# Antibody edits at the surface of Bsr6656

The target is the Bsr6656 protein: MLVIINGEQREVASVSVDALLSELDYEGTHFAIALNYDVVPKSRWAETSLKAGDEIEIITPRQGG

The starting binder is an antibody Fv: VH: EVQLVQSGAEVKKPGSSVKVSCKASGGSFSSYGISWVRQAPGQGLEWMGAIEVKRGRTNYAQKFQGRVTITADESTSTAYMELSSLRSEDTAVYYCARVVRFSPPLDYWGQGTLVTVSS VL: NFMLTQPHSVSESPGKTVTISCTRSSGDIGDEDVQWYQQRPGSAPTTVIYEDNKRPSGVPDRFSGSIDSSSNSASLTISGLKTEDEADYYCQSFDTSLVEDIFGGGTKLTVL

Computed backbone of the complex, before any changes:
Amino acid sequence: MLVIINGEQREVASVSVDALLSELDYEGTHFAIALNYDVVPKSRWAETSLKAGDEIEIITPRQGG
Amino acid sequence: EVQLVQSGAEVKKPGSSVKVSCKASGGSFSSYGISWVRQAPGQGLEWMGAIEVKRGRTNYAQKFQGRVTITADESTSTAYMELSSLRSEDTAVYYCARVVRFSPPLDYWGQGTLVTVSS
Amino acid sequence: NFMLTQPHSVSESPGKTVTISCTRSSGDIGDEDVQWYQQRPGSAPTTVIYEDNKRPSGVPDRFSGSIDSSSNSASLTISGLKTEDEADYYCQSFDTSLVEDIFGGGTKLTVL
Repeated sequence: MLVIINGEQREVASVSVDALLSELDYEGTHFAIALNYDVVPKSRWAETSLKAGDEIEIITPRQGG
Repeated sequence: EVQLVQSGAEVKKPGSSVKVSCKASGGSFSSYGISWVRQAPGQGLEWMGAIEVKRGRTNYAQKFQGRVTITADESTSTAYMELSSLRSEDTAVYYCARVVRFSPPLDYWGQGTLVTVSS
Repeated sequence: NFMLTQPHSVSESPGKTVTISCTRSSGDIGDEDVQWYQQRPGSAPTTVIYEDNKRPSGVPDRFSGSIDSSSNSASLTISGLKTEDEADYYCQSFDTSLVEDIFGGGTKLTVL
């Protein structure tokens, strides 16, 4: 299904936030996740379902360096 | 087994900077993050920031934003923390620690580096 | 952002059980994982609990962690206290909004 990750379209097989981070092989340690403009705490990553057209933001506080 | 070895103690004057090193051995240095945590004499642990080594992405505690710079050199498996505009309240032991998000906890801490800021 | 509040000190006799609390000031304690660190005098901290209630290899099963949503707190419980358990203990969690690690103020455990 197609989702938007940090403003870029990507085809993914994952159906949860937790599974998506594994599919991306994301290795970040200090970040937050927003789904459709709502922050999703880590305790909810496994139960938070994804659908086509969802906007996922992987948030890190240092932007522009 | 991962081991973190830090640079030696330093004595600094107010207004100067300090750069503490943290050399990793064992494991894959680029596969984890390094956090920096300080402890003033007789006080608790305070998180300063971290780096994701592979991407060089840094995250700083708001309290230290603008004064702290964390870097990593993969070729030497060494992370660095630089703190500028030093004041007497920056006197502390500075620790580096490995951070891994999906594994058993990071229980690899450096031995600590005492930085004394005195006028 | 939030604070994690711990009692300044606790004490108990060898062989007994102690519980150290860690109360989150705002937001839900259950939102992010809680870690617990042990620090003996003159030493770097070591992890005794991660992901709320899991023990690293080598940590005895008399150390346990728990979450209580009703009091918005985490707890470290040490049963069968030994004199070697005398140390400072810190809880730690993650502030999602600031993307920062937050430590509790620490608790000095004395084993009398």

The site centers on a target loop running from D25 to F31, with strand residue A32 just beyond it. It also takes in V39 and P41, helical residues L21, K42, S43 and W45, and the stretch from I59 to P61. Binder residues are marked heavy-chain or light-chain and numbered sequentially along each chain.

Every structure and binding outcome described here is a computed prediction, with no measurement behind it. Each step edits the current lead, the best design up to that point.

## Step 1: light-chain D33Y

What happens when tyrosine replaces light-chain D33, a CDR-L1 residue that lies against target K42 and forms a salt bridge with it?

The variant ranks far worse than the start and is set aside. It has no reliable modelled pose, but a likely cause is the loss of the negative charge paired with the lysine.

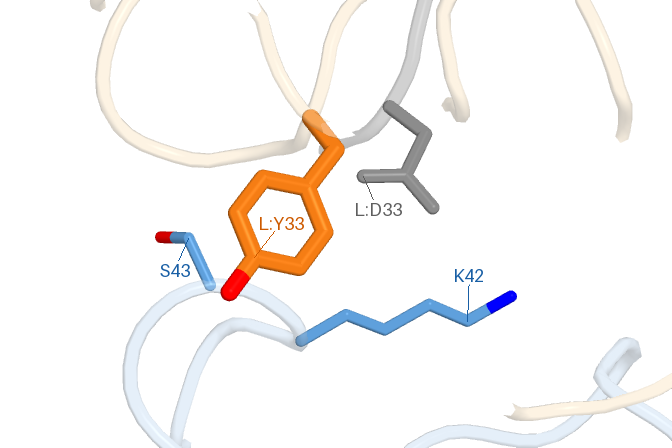
Light-chain D33Y, with the old side chain in gray, the new one in orange, and target K42 and S43 in blue. Throughout, dashed lines are the polar contacts of just the one model drawn; some don't hold up in repeat predictions, and the text doesn't count them.

## Step 2: light-chain D31T

Light-chain D31 in CDR-L1 touches target P41 and hydrogen-bonds through its backbone to K42 and S43. How does threonine fare here?

Predicted affinity falls, so aspartate stays. The new contacts are uncertain. Threonine has the same backbone groups, but its branched side chain may favor a loop shape that aligns them less well.

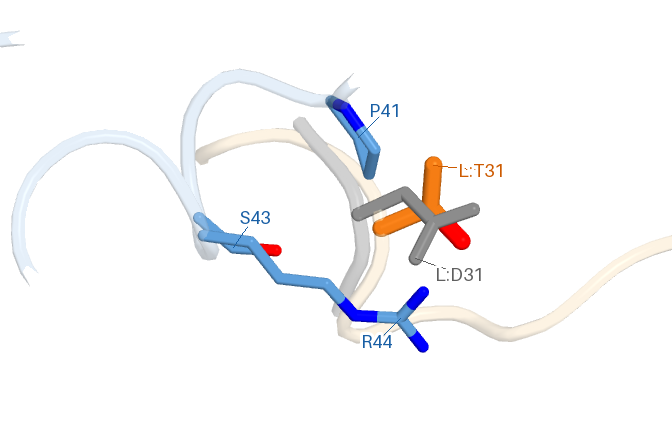
Light-chain D31T beside target P41, S43 and R44.

## Step 3: light-chain V99W

What does tryptophan do in place of light-chain V99, which sits in CDR-L3 against target H30, F31 and P61?

It comes out far behind in the prediction and is dropped. No dependable pose emerges. Both residues are hydrophobic, so the bulk of the rigid indole ring is the probable obstacle.

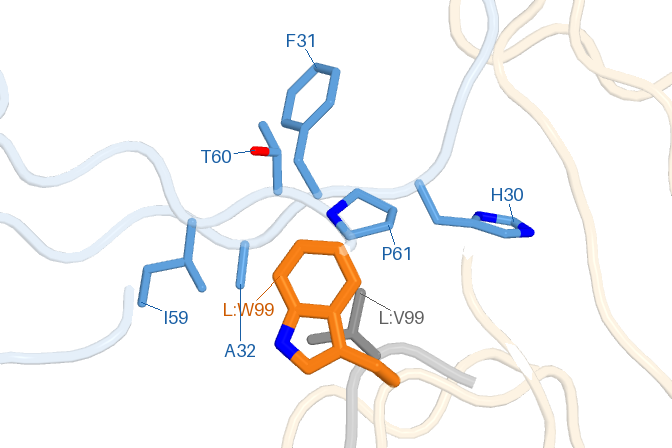
Light-chain V99W with target H30 to A32 and I59 to P61.

## Step 4: light-chain D101L

Light-chain D101 in CDR-L3 rests against target H30 and hydrogen-bonds to it. What follows from a change to leucine?

The calculation strongly disfavors the edit, and the start remains the current lead. The complex cannot be modelled with confidence. Leucine roughly resembles aspartate in shape but has no polar tip, which suggests that the histidine needs a hydrogen-bond partner.

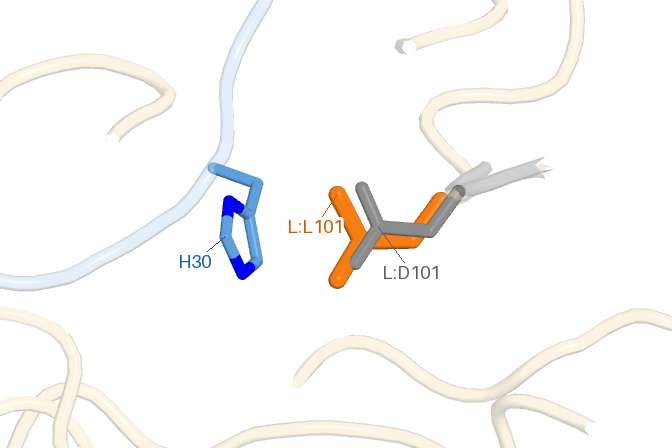
Light-chain D101L next to target H30.

## Step 5: heavy-chain R101I

How does isoleucine compare with heavy-chain R101, the CDR-H3 residue lying against target F31 and W45?

It ranks worse and is not kept. With no trustworthy pose, the reason is unclear, though a more hydrophobic side chain evidently is not enough, even beside aromatic residues.

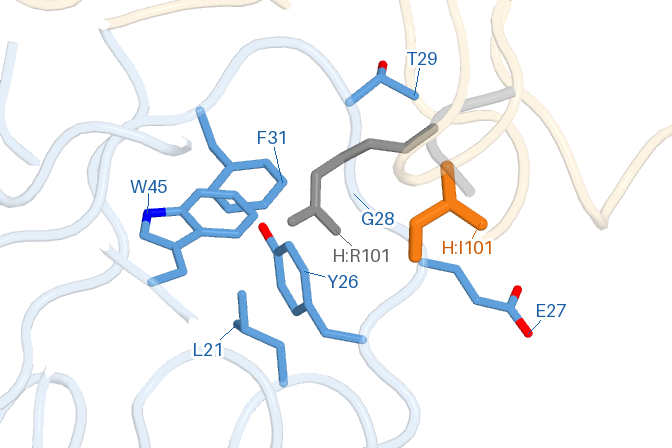
Heavy-chain R101I with target L21, Y26 to T29, F31 and W45.

## Step 6: heavy-chain E52I

In CDR-H2, heavy-chain E52 touches target G28 and hydrogen-bonds to the backbone of T29. What is the effect of isoleucine?

Predicted affinity falls sharply, and glutamate is retained. The variant's placement is uncertain. A shorter, nonpolar side chain probably suits this exposed stretch of target backbone poorly, since it cannot accept a hydrogen bond.

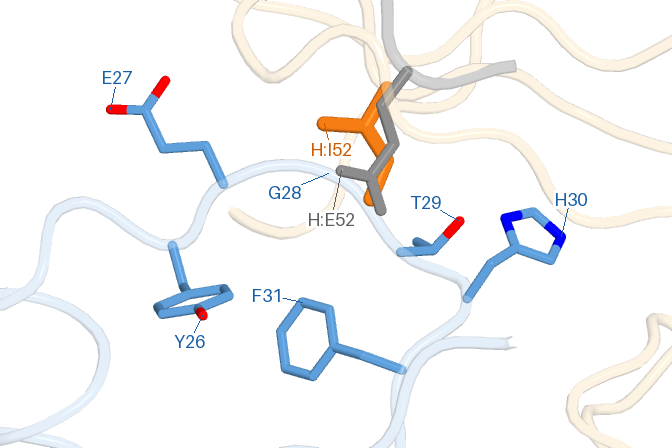
Heavy-chain E52I along target residues Y26 to F31.

## Step 7: heavy-chain S35Y

Heavy-chain S35 in CDR-H1 only grazes target H30. What if it becomes tyrosine?

The edit is predicted to weaken binding, so serine stays. No firm pose is available, but the large ring may crowd the binder residues that surround the histidine.

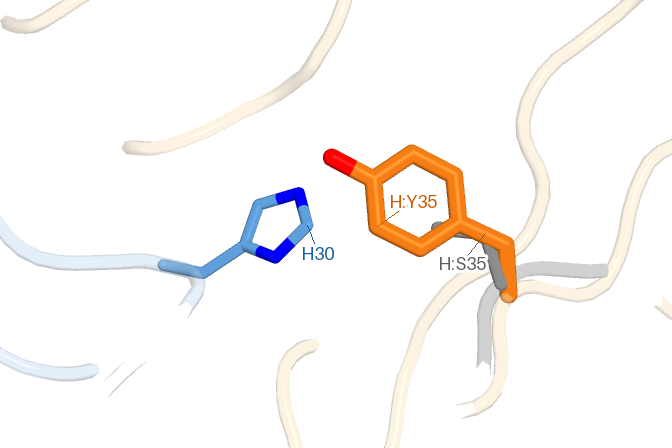
Heavy-chain S35Y near target H30.

## Step 8: light-chain D33T

How does threonine do at light-chain D33, the salt-bridge partner of target K42?

It ranks far worse and is discarded, again without a credible pose. Small threonine and large tyrosine both fare badly, which points to their shared lack of charge more than to size.

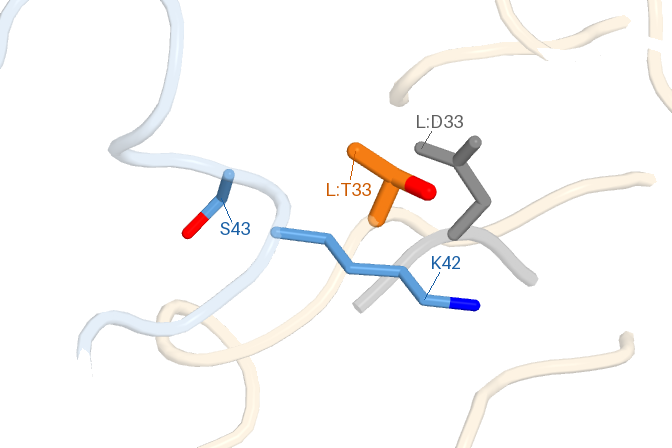
Light-chain D33T with target K42 and S43.

## Step 9: light-chain E32Y

Light-chain E32 in CDR-L1 hydrogen-bonds to the backbone of target K42. What comes of putting tyrosine there?

The variant falls far behind in the prediction, leaving the current lead unchanged. Its contacts are unresolved. A carboxylate suits the free backbone NH groups at the start of a helix, and tyrosine probably cannot reproduce that arrangement.

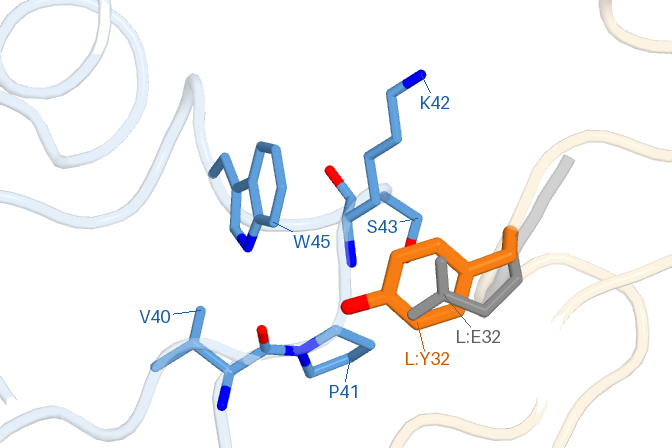
Light-chain E32Y, laid onto the earlier design's pose, with target V40 to S43 and W45.

## Step 10: heavy-chain A50Q

What does glutamine do in place of heavy-chain A50, a small CDR-H2 residue touching target H30?

The calculation disfavors it, and alanine stays. The prediction settles on no clear arrangement, but the space beside the histidine may hold little more than a methyl group.

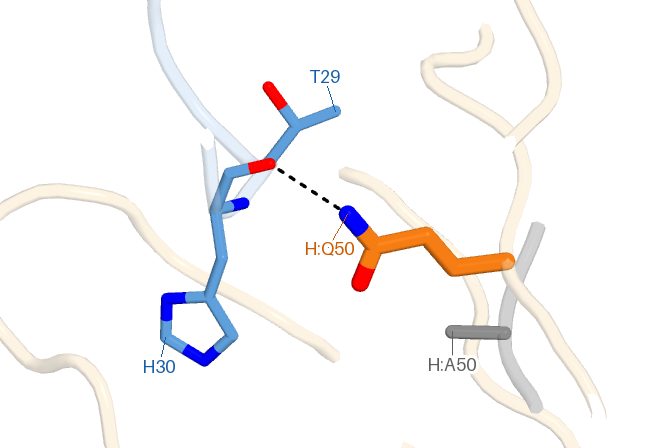
Heavy-chain A50Q beside target T29 and H30.

## Step 11: heavy-chain P104N

Heavy-chain P104 in CDR-H3 makes no consistent contact with the target. What happens with asparagine?

Predicted affinity rises sharply, and this variant becomes the current lead. The asparagine lies against target H30 and hydrogen-bonds to its backbone. Nearby, heavy-chain F102 now meets target W45, and heavy-chain S103 meets target K42. The amide supplies hydrogen bonding that proline's ring cannot, and removing that ring may also let the loop settle onto the target.

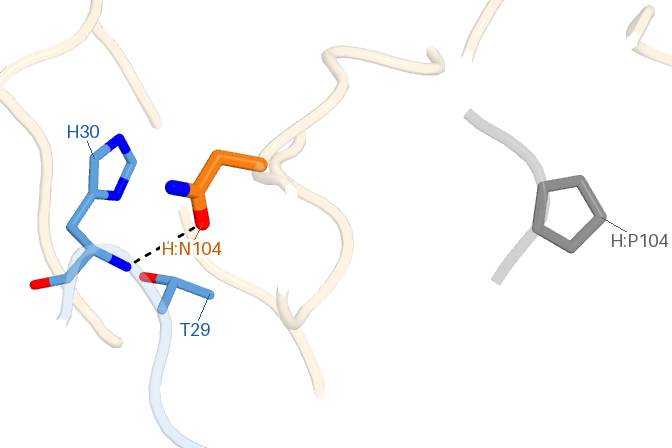
Heavy-chain P104N with target T29 and H30, the earlier binder laid onto the variant's pose.

## Step 12: heavy-chain V99I

In the current lead, heavy-chain V99 of CDR-H3 touches target T29 and H30. How does the slightly larger isoleucine compare?

It ranks worse, so valine is kept. Isoleucine still reaches target T29 but loses H30. The extra carbon seems to spoil a close fit against the loop.

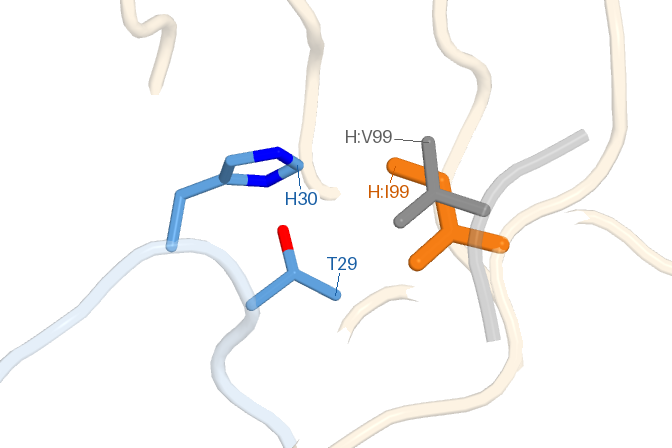
Heavy-chain V99I next to target T29 and H30.

## Step 13: heavy-chain R101P

Heavy-chain R101 now lies against target E27. What does proline do at this position?

It comes out ahead in the prediction and is carried forward with heavy-chain P104N. The proline touches target E27 and T29, while heavy-chain F102 gains contact with target Y26 and E27 and a backbone-to-backbone hydrogen bond with G28. In exchange, heavy-chain K54 loses its salt bridge to target E27, heavy-chain E52 its contact with target G28, and light-chain D33 its close packing with target K42.

Proline may hold CDR-H3 in a shape that matches the target loop. Isoleucine would not restrain the backbone in the same way, although it was tried before heavy-chain P104N, so the comparison is imperfect.

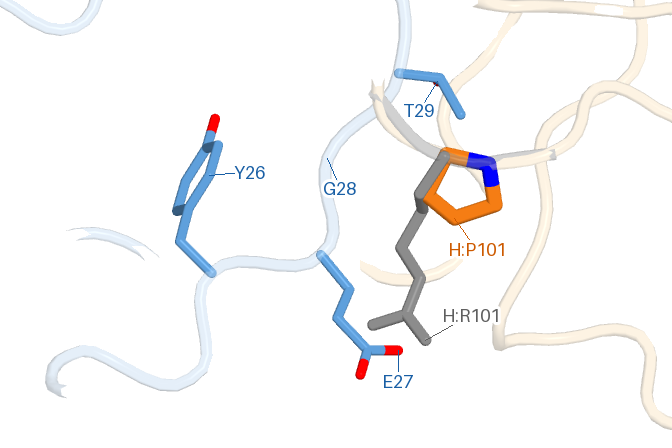
Heavy-chain R101P along target residues Y26 to T29.

## Step 14: light-chain V99L

Light-chain V99 contacts target H30 and P61 in the current lead. What is the result of leucine?

The edit is predicted to strengthen binding and joins the current lead. Leucine gives up target H30 but spans F31, I59, T60 and P61, and heavy-chain R57 gains a hydrogen bond to the backbone of target T29. Leucine appears to reach further into this largely hydrophobic patch than valine, without the bulk of tryptophan.

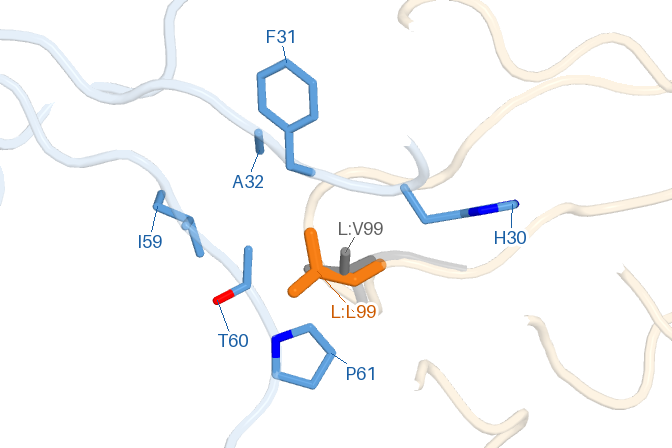
Light-chain V99L with target H30 to A32 and I59 to P61.

## Step 15: heavy-chain V99T

What if heavy-chain V99, still against target T29 and H30, becomes threonine?

The two designs rank about the same, and the current lead keeps valine. Threonine touches the same residues, though heavy-chain E52 loses its hydrogen bond to the backbone of target T29. Taken with the isoleucine result, this suggests that size matters more here than hydrophobicity.

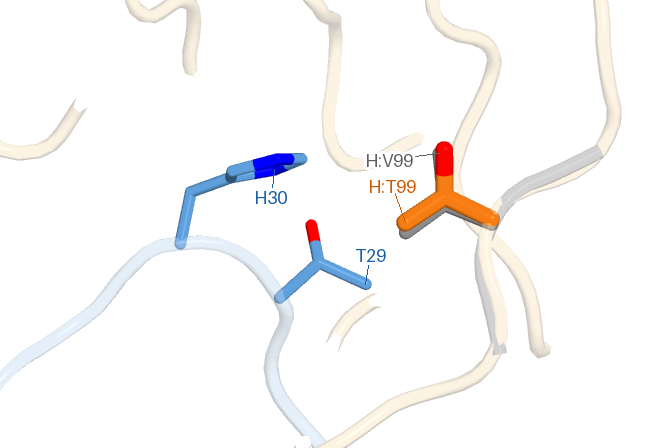
Heavy-chain V99T beside target T29 and H30.

## Step 16: heavy-chain N104H

Heavy-chain N104 rests on target H30 and hydrogen-bonds to its backbone. How does histidine fare?

Predicted affinity falls, so asparagine stays. Histidine shifts both interactions to target T29. Heavy-chain E52 gains contact with that threonine, and heavy-chain K54 regains its salt bridge to target E27. However, heavy-chain R55 leaves target Y26, and heavy-chain R57 and N59 lose hydrogen bonds to the target backbone at T29 and H30. Asparagine's compact amide probably fits the backbone at target H30 better than either histidine or proline.

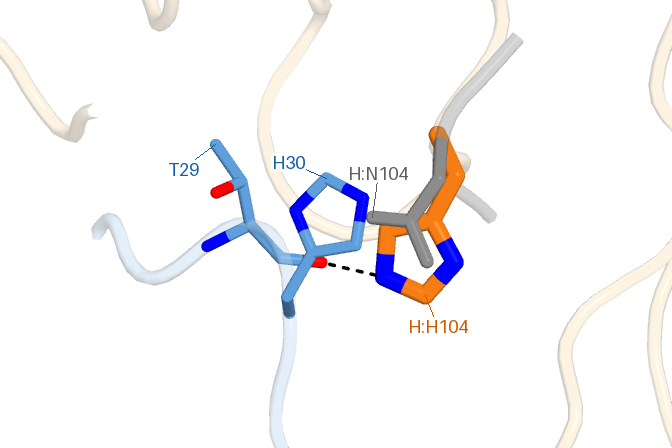
Heavy-chain N104H with target T29 and H30.

## Which design ranks highest?

The design from step 14, carrying heavy-chain R101P/P104N and light-chain V99L, ranks far better than the start and has a confidently predicted interface.

Its sequence is: VH: EVQLVQSGAEVKKPGSSVKVSCKASGGSFSSYGISWVRQAPGQGLEWMGAIEVKRGRTNYAQKFQGRVTITADESTSTAYMELSSLRSEDTAVYYCARVVPFSNPLDYWGQGTLVTVSS VL: NFMLTQPHSVSESPGKTVTISCTRSSGDIGDEDVQWYQQRPGSAPTTVIYEDNKRPSGVPDRFSGSIDSSSNSASLTISGLKTEDEADYYCQSFDTSLLEDIFGGGTKLTVL

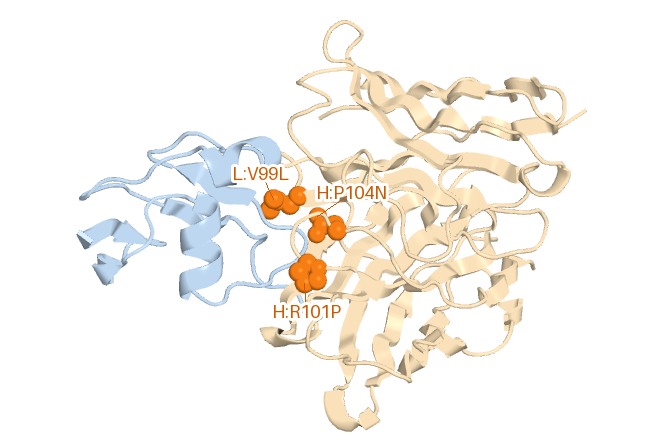
The whole final complex, with the target in pale blue, the binder in pale orange, and the side chains that differ from the start as orange spheres.

## What does this target want from a binder?

The predictions favor a close enclosure of target H30. Light-chain D101 hydrogen-bonds to its side chain, heavy-chain N59 and N104 engage its backbone, and heavy-chain W47 and light-chain F94 add aromatic packing. Nearby, they favor small residues at heavy-chain positions 35 and 50 and a valine-sized one at heavy-chain 99.

Along target Y26 to T29, the calculation prefers proline at heavy-chain 101, with heavy-chain F102 lying against the target's aromatic residues and heavy-chain E52 offering a polar partner to the backbone. At target K42 and S43, it favors the acidic run of light-chain D31, E32 and D33. The patch formed by target F31 and I59 to P61 is best matched by a medium-sized hydrophobic residue, leucine, at light-chain 99.

The changes to avoid, by these predictions, are swapping those acidic contact residues for neutral ones, adding bulk around target H30, and placing a ring as large as tryptophan's against the hydrophobic patch.